The target is a bacterial protein with an Activator of Hsp90 ATPase homologue 1/2-like C-terminal domain: MDGHPSFPDPVTKSIDIQAAPTTVWQALTDPVRMPAWMSEEPLEVVTDWAIGSPIVIRGVLHGRLRFENSGIVRVFEAGRALEYSHWSSLSRRALADAPENHVGIALRLHPSDHGTRLELYLSNLGHYAVYGHMNFYWEVTLAVLKRYCEAEAR

The starting design is a 64-residue minibinder: MKLIEITRKEMYSFLELVGFYYPSPFREVGYDPFYLTPDGKIYITEEAYKFLKKSAEEILDEEE

Computed backbone of the complex, before any changes:
Amino acid sequence: MDGHPSFPDPVTKSIDIQAAPTTVWQALTDPVRMPAWMSEEPLEVVTDWAIGSPIVIRGVLHGRLRFENSGIVRVFEAGRALEYSHWSSLSRRALADAPENHVGIALRLHPSDHGTRLELYLSNLGHYAVYGHMNFYWEVTLAVLKRYCEAEAR
Amino acid sequence: MKLIEITRKEMYSFLELVGFYYPSPFREVGYDPFYLTPDGKIYITEEAYKFLKKSAEEILDEEE
Repeated sequence: MDGHPSFPDPVTKSIDIQAAPTTVWQALTDPVRMPAWMSEEPLEVVTDWAIGSPIVIRGVLHGRLRFENSGIVRVFEAGRALEYSHWSSLSRRALADAPENHVGIALRLHPSDHGTRLELYLSNLGHYAVYGHMNFYWEVTLAVLKRYCEAEAR
Repeated sequence: MKLIEITRKEMYSFLELVGFYYPSPFREVGYDPFYLTPDGKIYITEEAYKFLKKSAEEILDEEE
């Protein structure tokens, strides 16, 4: 309707991180560490990683506009894989908070000769703005996560 | 065409604030206006930046 190009759904990405899988896993799952690589602005991450329980990520854009990303933990295999759903309050005008609009965010770790190979899967993107946000956010943020984990491993 | 470096915060503002408005401001500047480098830097044309920044500021003023 708005003339956007077609886009992939799901999106897959991978990155090689020169840090042990345990270091990468801790960065991905510790709510105290997650804000350091997820955002340049203050971020609050609330989760106990129990399957079926909430994961909520709260922040502020430009110190002015509060937002909340909410979801449910779908998969949690310690040290190997996690998945949670995602819906952002910023999309509320266009997309109702309903299952058909819940993005899937999945991460899998594989040990490698030089550390860890991390794979990301983004599913149920459905809307170009969601695709754009998720695709560009995660492309940049995986690079930040890599640097964060590699600095922690020293 | 002149490229300028922007922050991740600025990119998020464009994607999250502007991207859900209809008609999308991205129709005017292209739907893939960001040039991403392997080291995590973000570039955009000066023209696209000015348009998207103006759109984002108008939205922020309305949402507050």

The site includes a target helix bearing His133, Phe136 and Val140, an acidic loop at Glu40 and Glu41, and the neighbourhoods of Arg64 and Leu90. All structures here are computed models, and all binding outcomes are predictions drawn from them. Each round mutates the current lead, initially the starting design.

Round 1. Does M11W improve predicted affinity?

Result: No, it drops. Met11, in the binder's first helix, rests against target Phe136 and Val140. With tryptophan, no reliable complex emerges, perhaps because the rigid ring cannot fit where flexible methionine does.

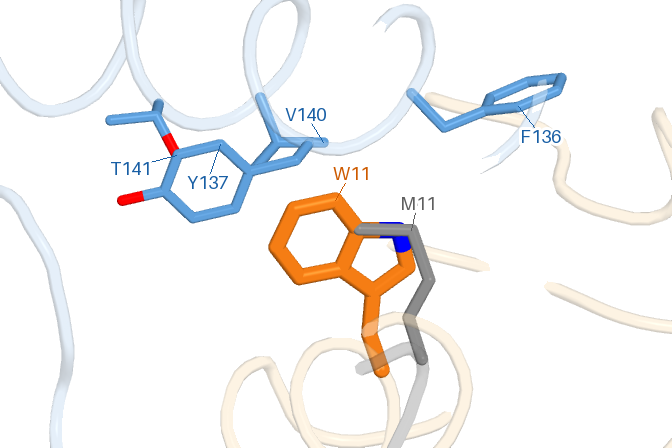
M11W near target Phe136 and Val140, with the old side chain gray, the new one orange and target residues blue. Only one of the repeated predictions is pictured each time, with dashes for its possible hydrogen bonds; the text counts only contacts that most of the models share.

Round 2. Do L36E and L60K make this a weaker binder?

Result: Yes, it is predicted to be weaker. Binder Leu36, on a strand, lies against target Glu139 and Val140, while Leu60, in the last helix, meets target His62, Arg64 and Leu65. The variant's placement is uncertain, but either new charge could face a like charge.

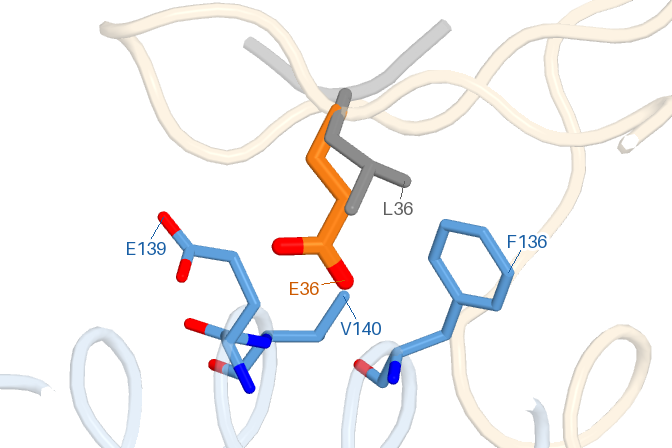
L36E, overlaid on the earlier pose, near target Phe136, Glu139 and Val140.

Round 3. Could K9S weaken the interaction?

Result: Unlikely; it is predicted to strengthen it greatly. Lys9, in the first helix, forms a salt bridge with target Glu41, whereas serine only grazes that loop. Binder Met11 gains contact with target Tyr137, so a small side chain may let the helix settle better. This becomes the current lead.

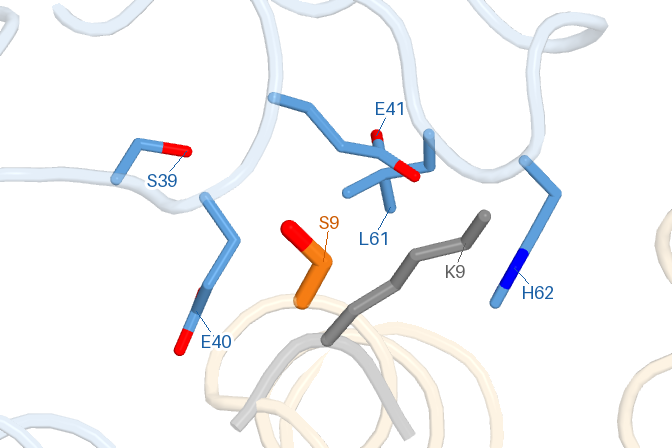
K9S near target Glu40, Glu41 and His62.

Round 4. Would you expect L17I and L60K to help engage the target?

Result: No, they are expected to hinder engagement severely. Binder position 17 largely loses its hold on target Leu65. Lys60 replaces hydrophobic packing with a positive charge beside target Arg64, and binder Asp61 loses its salt bridge to that arginine. Repulsion is plausible, though neither mutation is isolated.

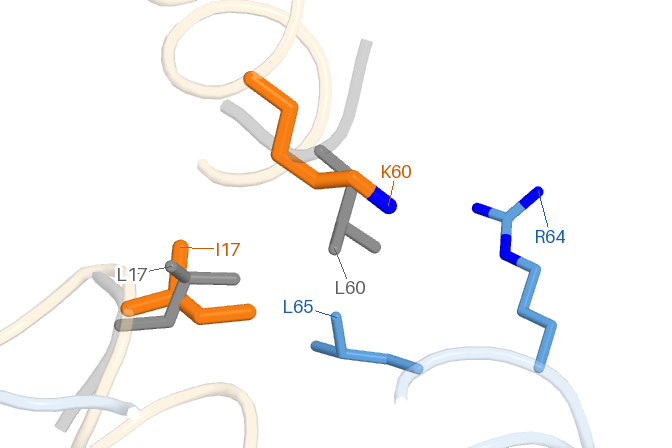
L60K and L17I near target Arg64 and Leu65, with the old binder overlaid on the new pose.

Round 5. Would M11Q make binding worse or better?

Result: Worse, by prediction. Glutamine still meets target Phe136 but loses methionine's contact with Tyr137. Taken with round 1, this suggests that these aromatic rings prefer a slim, nonpolar neighbour.

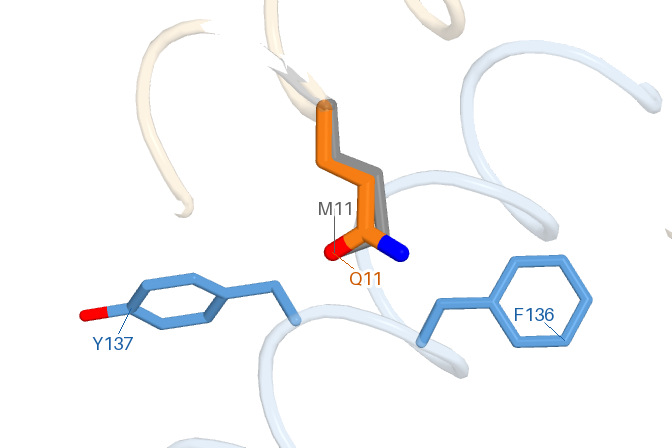
M11Q near target Phe136 and Tyr137.

Round 6. Weaker or stronger: the binder with S9W and L60F?

Result: Weaker in the model. Binder Trp9 hydrogen-bonds to target Ser39 and reaches Leu43, Leu61 and Phe67, while Phe60 keeps leucine's partners. However, binder Arg8 loses its hydrogen bond to the target's Met38 backbone. The added bulk may disturb neighbouring contacts.

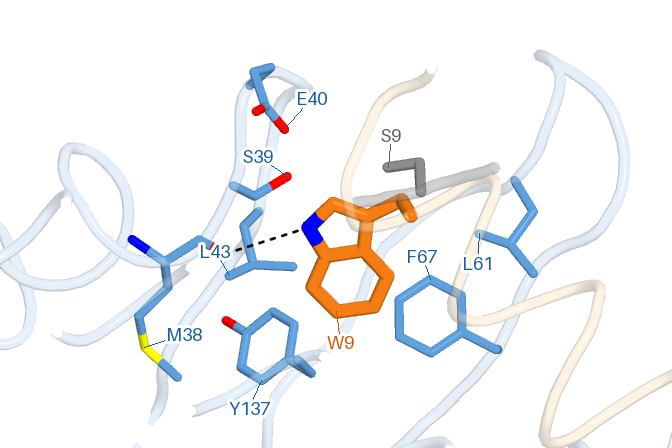
S9W near target Ser39, Leu43, Leu61 and Phe67.

Round 7. Do S13L and G40I improve predicted affinity?

Result: No, it is steady. Binder Leu13 still touches target His62 but lacks serine's hydrogen bond. Ile40, on a binder strand, adds packing against target Ala143 and Arg147, while binder Asp39 loses its backbone bond to Arg147. Gains and losses may cancel, and the current lead stays.

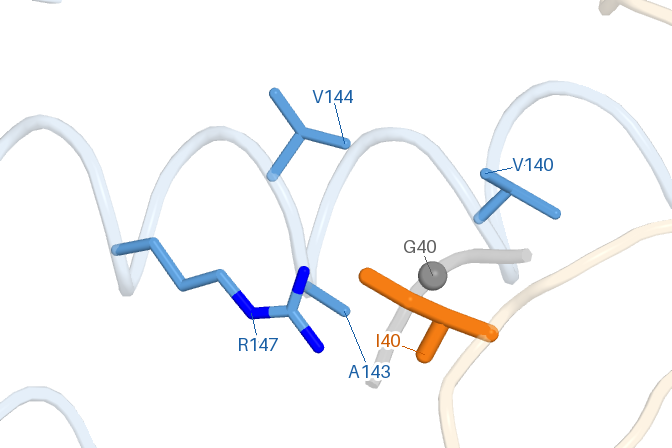
G40I near target Ala143 and Arg147.

Round 8. Does E10Q make this a weaker binder?

Result: Not weaker, just equivalent in prediction. Glu10, in the first helix, only brushes target His62. Glutamine sits against it more fully, but neither that contact nor the charge seems important, and the mutation is not kept.

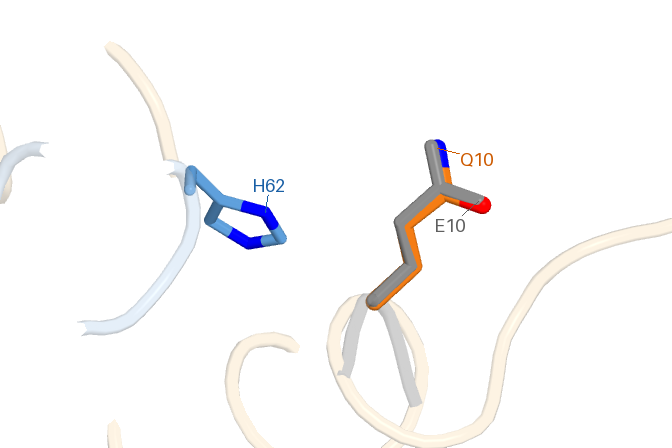
E10Q near target His62.

Round 9. Could E10H and Y31V weaken the interaction?

Result: Unlikely; it is expected to stay similar. Binder His10 leans on target His62. Valine, in a binder loop, gives up Tyr31's contacts with target Gly3, His4, Pro5 and Tyr128. Those contacts may be dispensable or offset by gains elsewhere. The current lead is unchanged.

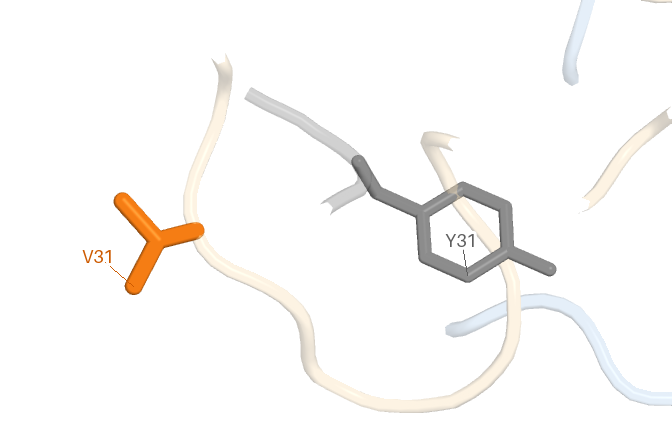
Y31V, with the old binder overlaid on the new pose and no target residue close enough to draw.

Round 10. Would you expect Y12E and Y31Q to help engagement?

Result: No, they are predicted to hinder it. Tyr12, in the first helix, nestles among target Leu61, Phe67, Leu90 and His133 and hydrogen-bonds to Asn69 and Ser88. Glutamate rests only on target Tyr137, and binder Gln31 finds no lasting partner. Either loss, or both, could be responsible.

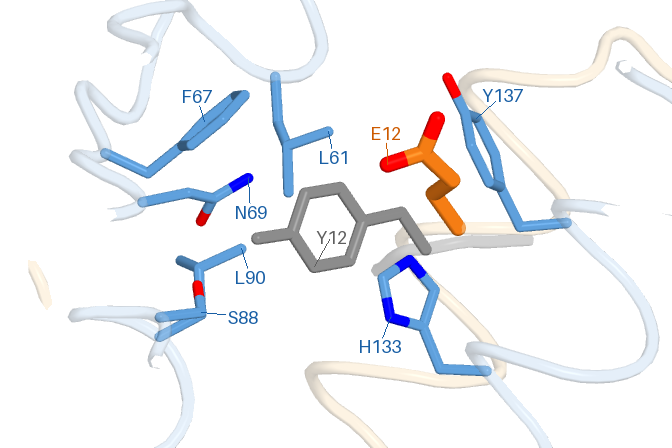
Y12E near target Leu61, Phe67, His133 and Tyr137.

Round 11. Would R8I and K41H make binding worse or better?

Result: Far worse, by prediction. Arg8, in the first helix, hydrogen-bonds to target Thr141 and the backbones of Trp37 and Met38, and forms a salt bridge with Glu40. Isoleucine keeps the packing but cannot supply these polar links. Binder Lys41 has little contact to lose, so removing the arginine is the likelier cause.

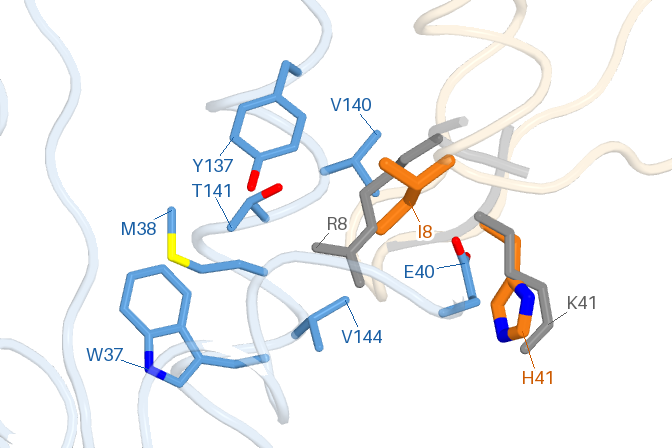
R8I and K41H near target Trp37, Met38, Glu40 and Thr141.

Round 12. Weaker or stronger: the binder with P38I and D61L?

Result: Much weaker in the model. Binder Asp61 pairs with target Arg64, while loop residue Pro38 merely skims target Ala143. Neither replacement holds a contact. The lost charge pair or a looser loop may be responsible, although binder Glu57 picks up the arginine.

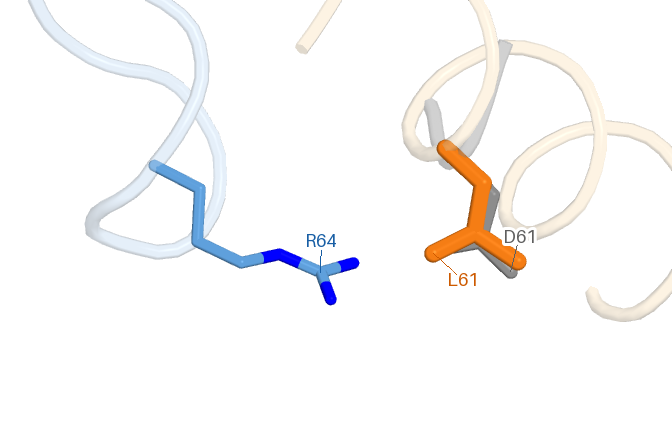
D61L near target Arg64.

Round 13. Do L15I and Y22F improve predicted affinity?

Result: No, it drops. Ile15, in the first helix, keeps leucine's contacts with target Gly132, His133 and Phe136 and adds Ala129. Binder position 22 loses only a faint touch on the target's N-terminus. These contacts do not explain the decline.

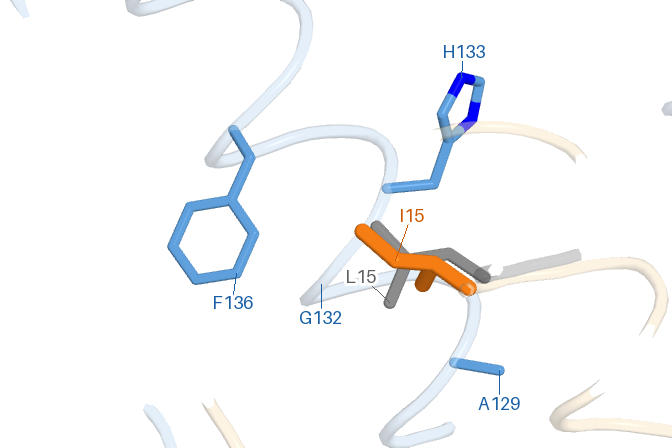
L15I near target Ala129, Gly132, His133 and Phe136.

Round 14. Do Y12E and F51I make this a weaker binder?

Result: Not weaker; it is predicted to be stronger. Binder Glu12 again gives up tyrosine's pocket, but now hydrogen-bonds to target His133 and packs against it and Tyr137. Position 51, in the last helix, has no stable target contact either way. Given round 10, the effect of Glu12 seems to depend on its accompanying mutation. Both mutations enter the current lead.

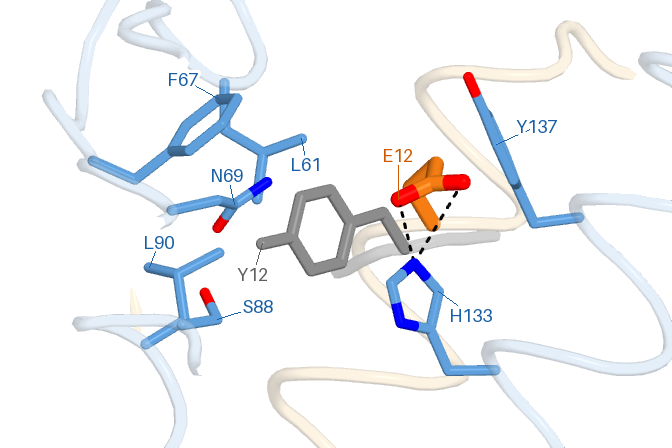
Y12E near target Leu61, Phe67, His133 and Tyr137.

Round 15. Could E16L and F20I weaken the interaction?

Result: Unlikely; they are expected to strengthen it. Binder Leu16 lacks glutamate's hydrogen bond to target Ser88 but still packs on Leu90 and His133. Binder Ile20 keeps target Ser91, Ala94, Leu95 and Ala129 while releasing His127 and Val130. Binder Tyr21 gains hydrogen bonds to the target backbone at Leu90 and Ser91, so compact nonpolar side chains may seat this end of the helix better. Both carry forward.

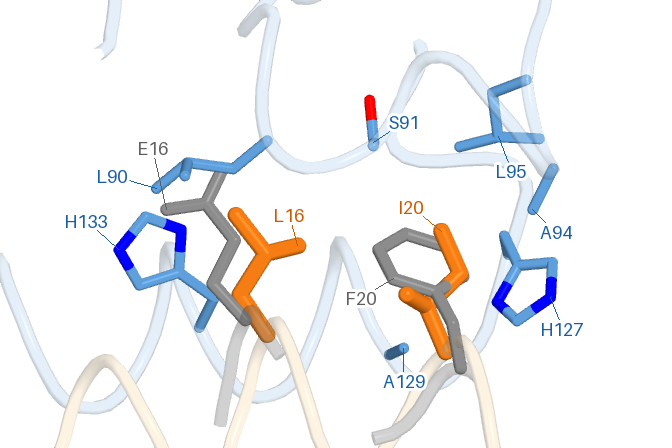
F20I and E16L near target Leu90, Ser91, Leu95 and His133.

Round 16. Would you expect E63L and E64S to help engagement?

Result: Yes, they are predicted to help. At the binder's C-terminus, Leu63 gives up glutamate's salt bridges to target Arg92 and Arg93 and lies against Leu65 and Arg93. Ser64 gives up the bridge to target Arg64. Charge pairs at a chain end may be worth little against nonpolar packing. Both mutations join the current lead.

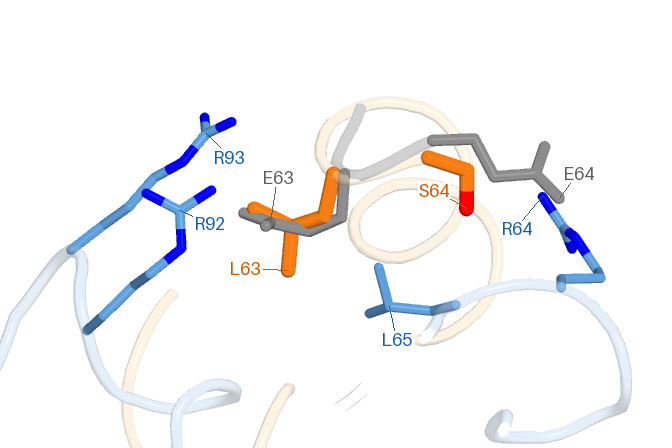
E63L and E64S near target Arg64, Leu65, Arg92 and Arg93.

Round 17. Would S9K and D32I make binding worse or better?

Result: Worse, by prediction. Binder Lys9 replaces serine's hydrogen bond to target Glu41 with a salt bridge. Ile32, in a binder loop, keeps target Phe136 and adds Tyr128. The decline fits the size preference inferred in round 3, though D32I could contribute.

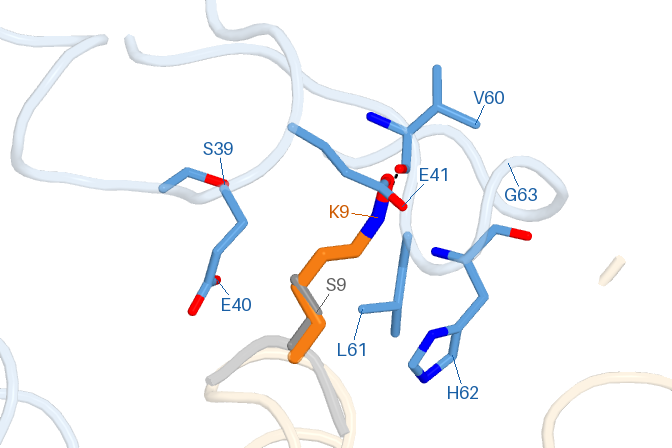
S9K near target Glu41, Val60 and Leu61.

Round 18. Weaker or stronger: the binder with T45E and S64A?

Result: Neither, in the model. Binder strand position 45 has no lasting target contact with either residue, and alanine, like serine, hardly reaches target Arg64 and Leu65. Neither mutation is kept.

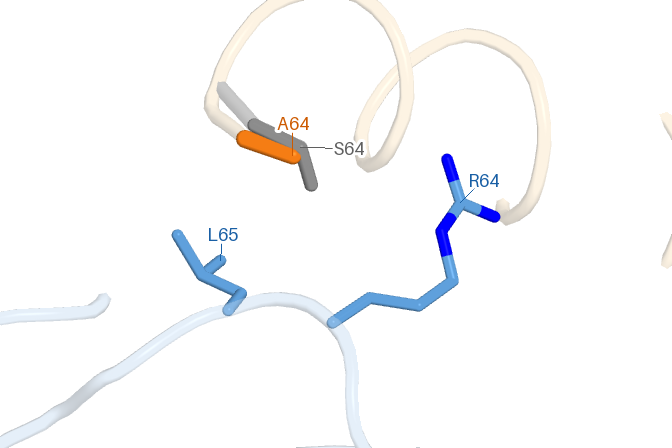
S64A near target Arg64 and Leu65.

The best design comes from round 16 and carries K9S, Y12E, E16L, F20I, F51I, E63L and E64S. Its complex is confidently modelled, and it is predicted to bind far better than the starting design: MKLIEITRSEMESFLLLVGIYYPSPFREVGYDPFYLTPDGKIYITEEAYKILKKSAEEILDELS

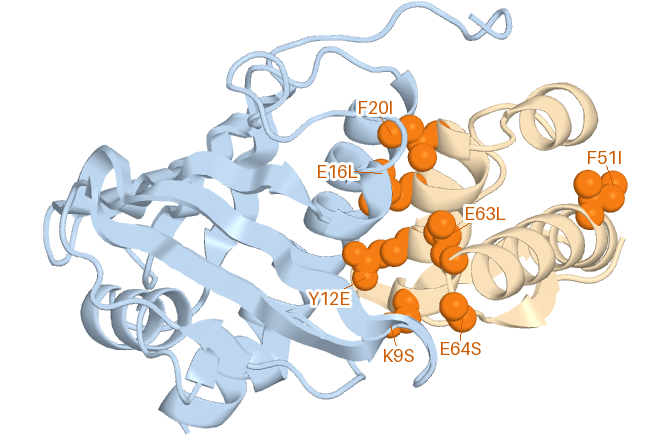
The final complex, with the target pale blue, the binder pale orange and side chains that differ from the start as orange spheres.

The predictions favor a binder whose first helix carries most of the interface. They favor arginine at position 8 for the polar groups around target Glu40, small serine at 9, and methionine at 11 against target Phe136. Leucine at 16 and isoleucine at 20, tested together, suit the surface around target Leu90 and Leu95, while glutamate at 12 can work beside target His133, depending on context.

Beyond that helix, they favor keeping binder Leu36 against target Val140, Leu60 against target Leu65 and Asp61 opposite target Arg64, with leucine at 63 and a small residue at 64. These preferences all come from paired mutations and are less certain. The models argue against bulk at binder position 9, tryptophan or glutamine at 11, losing Arg8, and putting a positive charge beside target Arg64.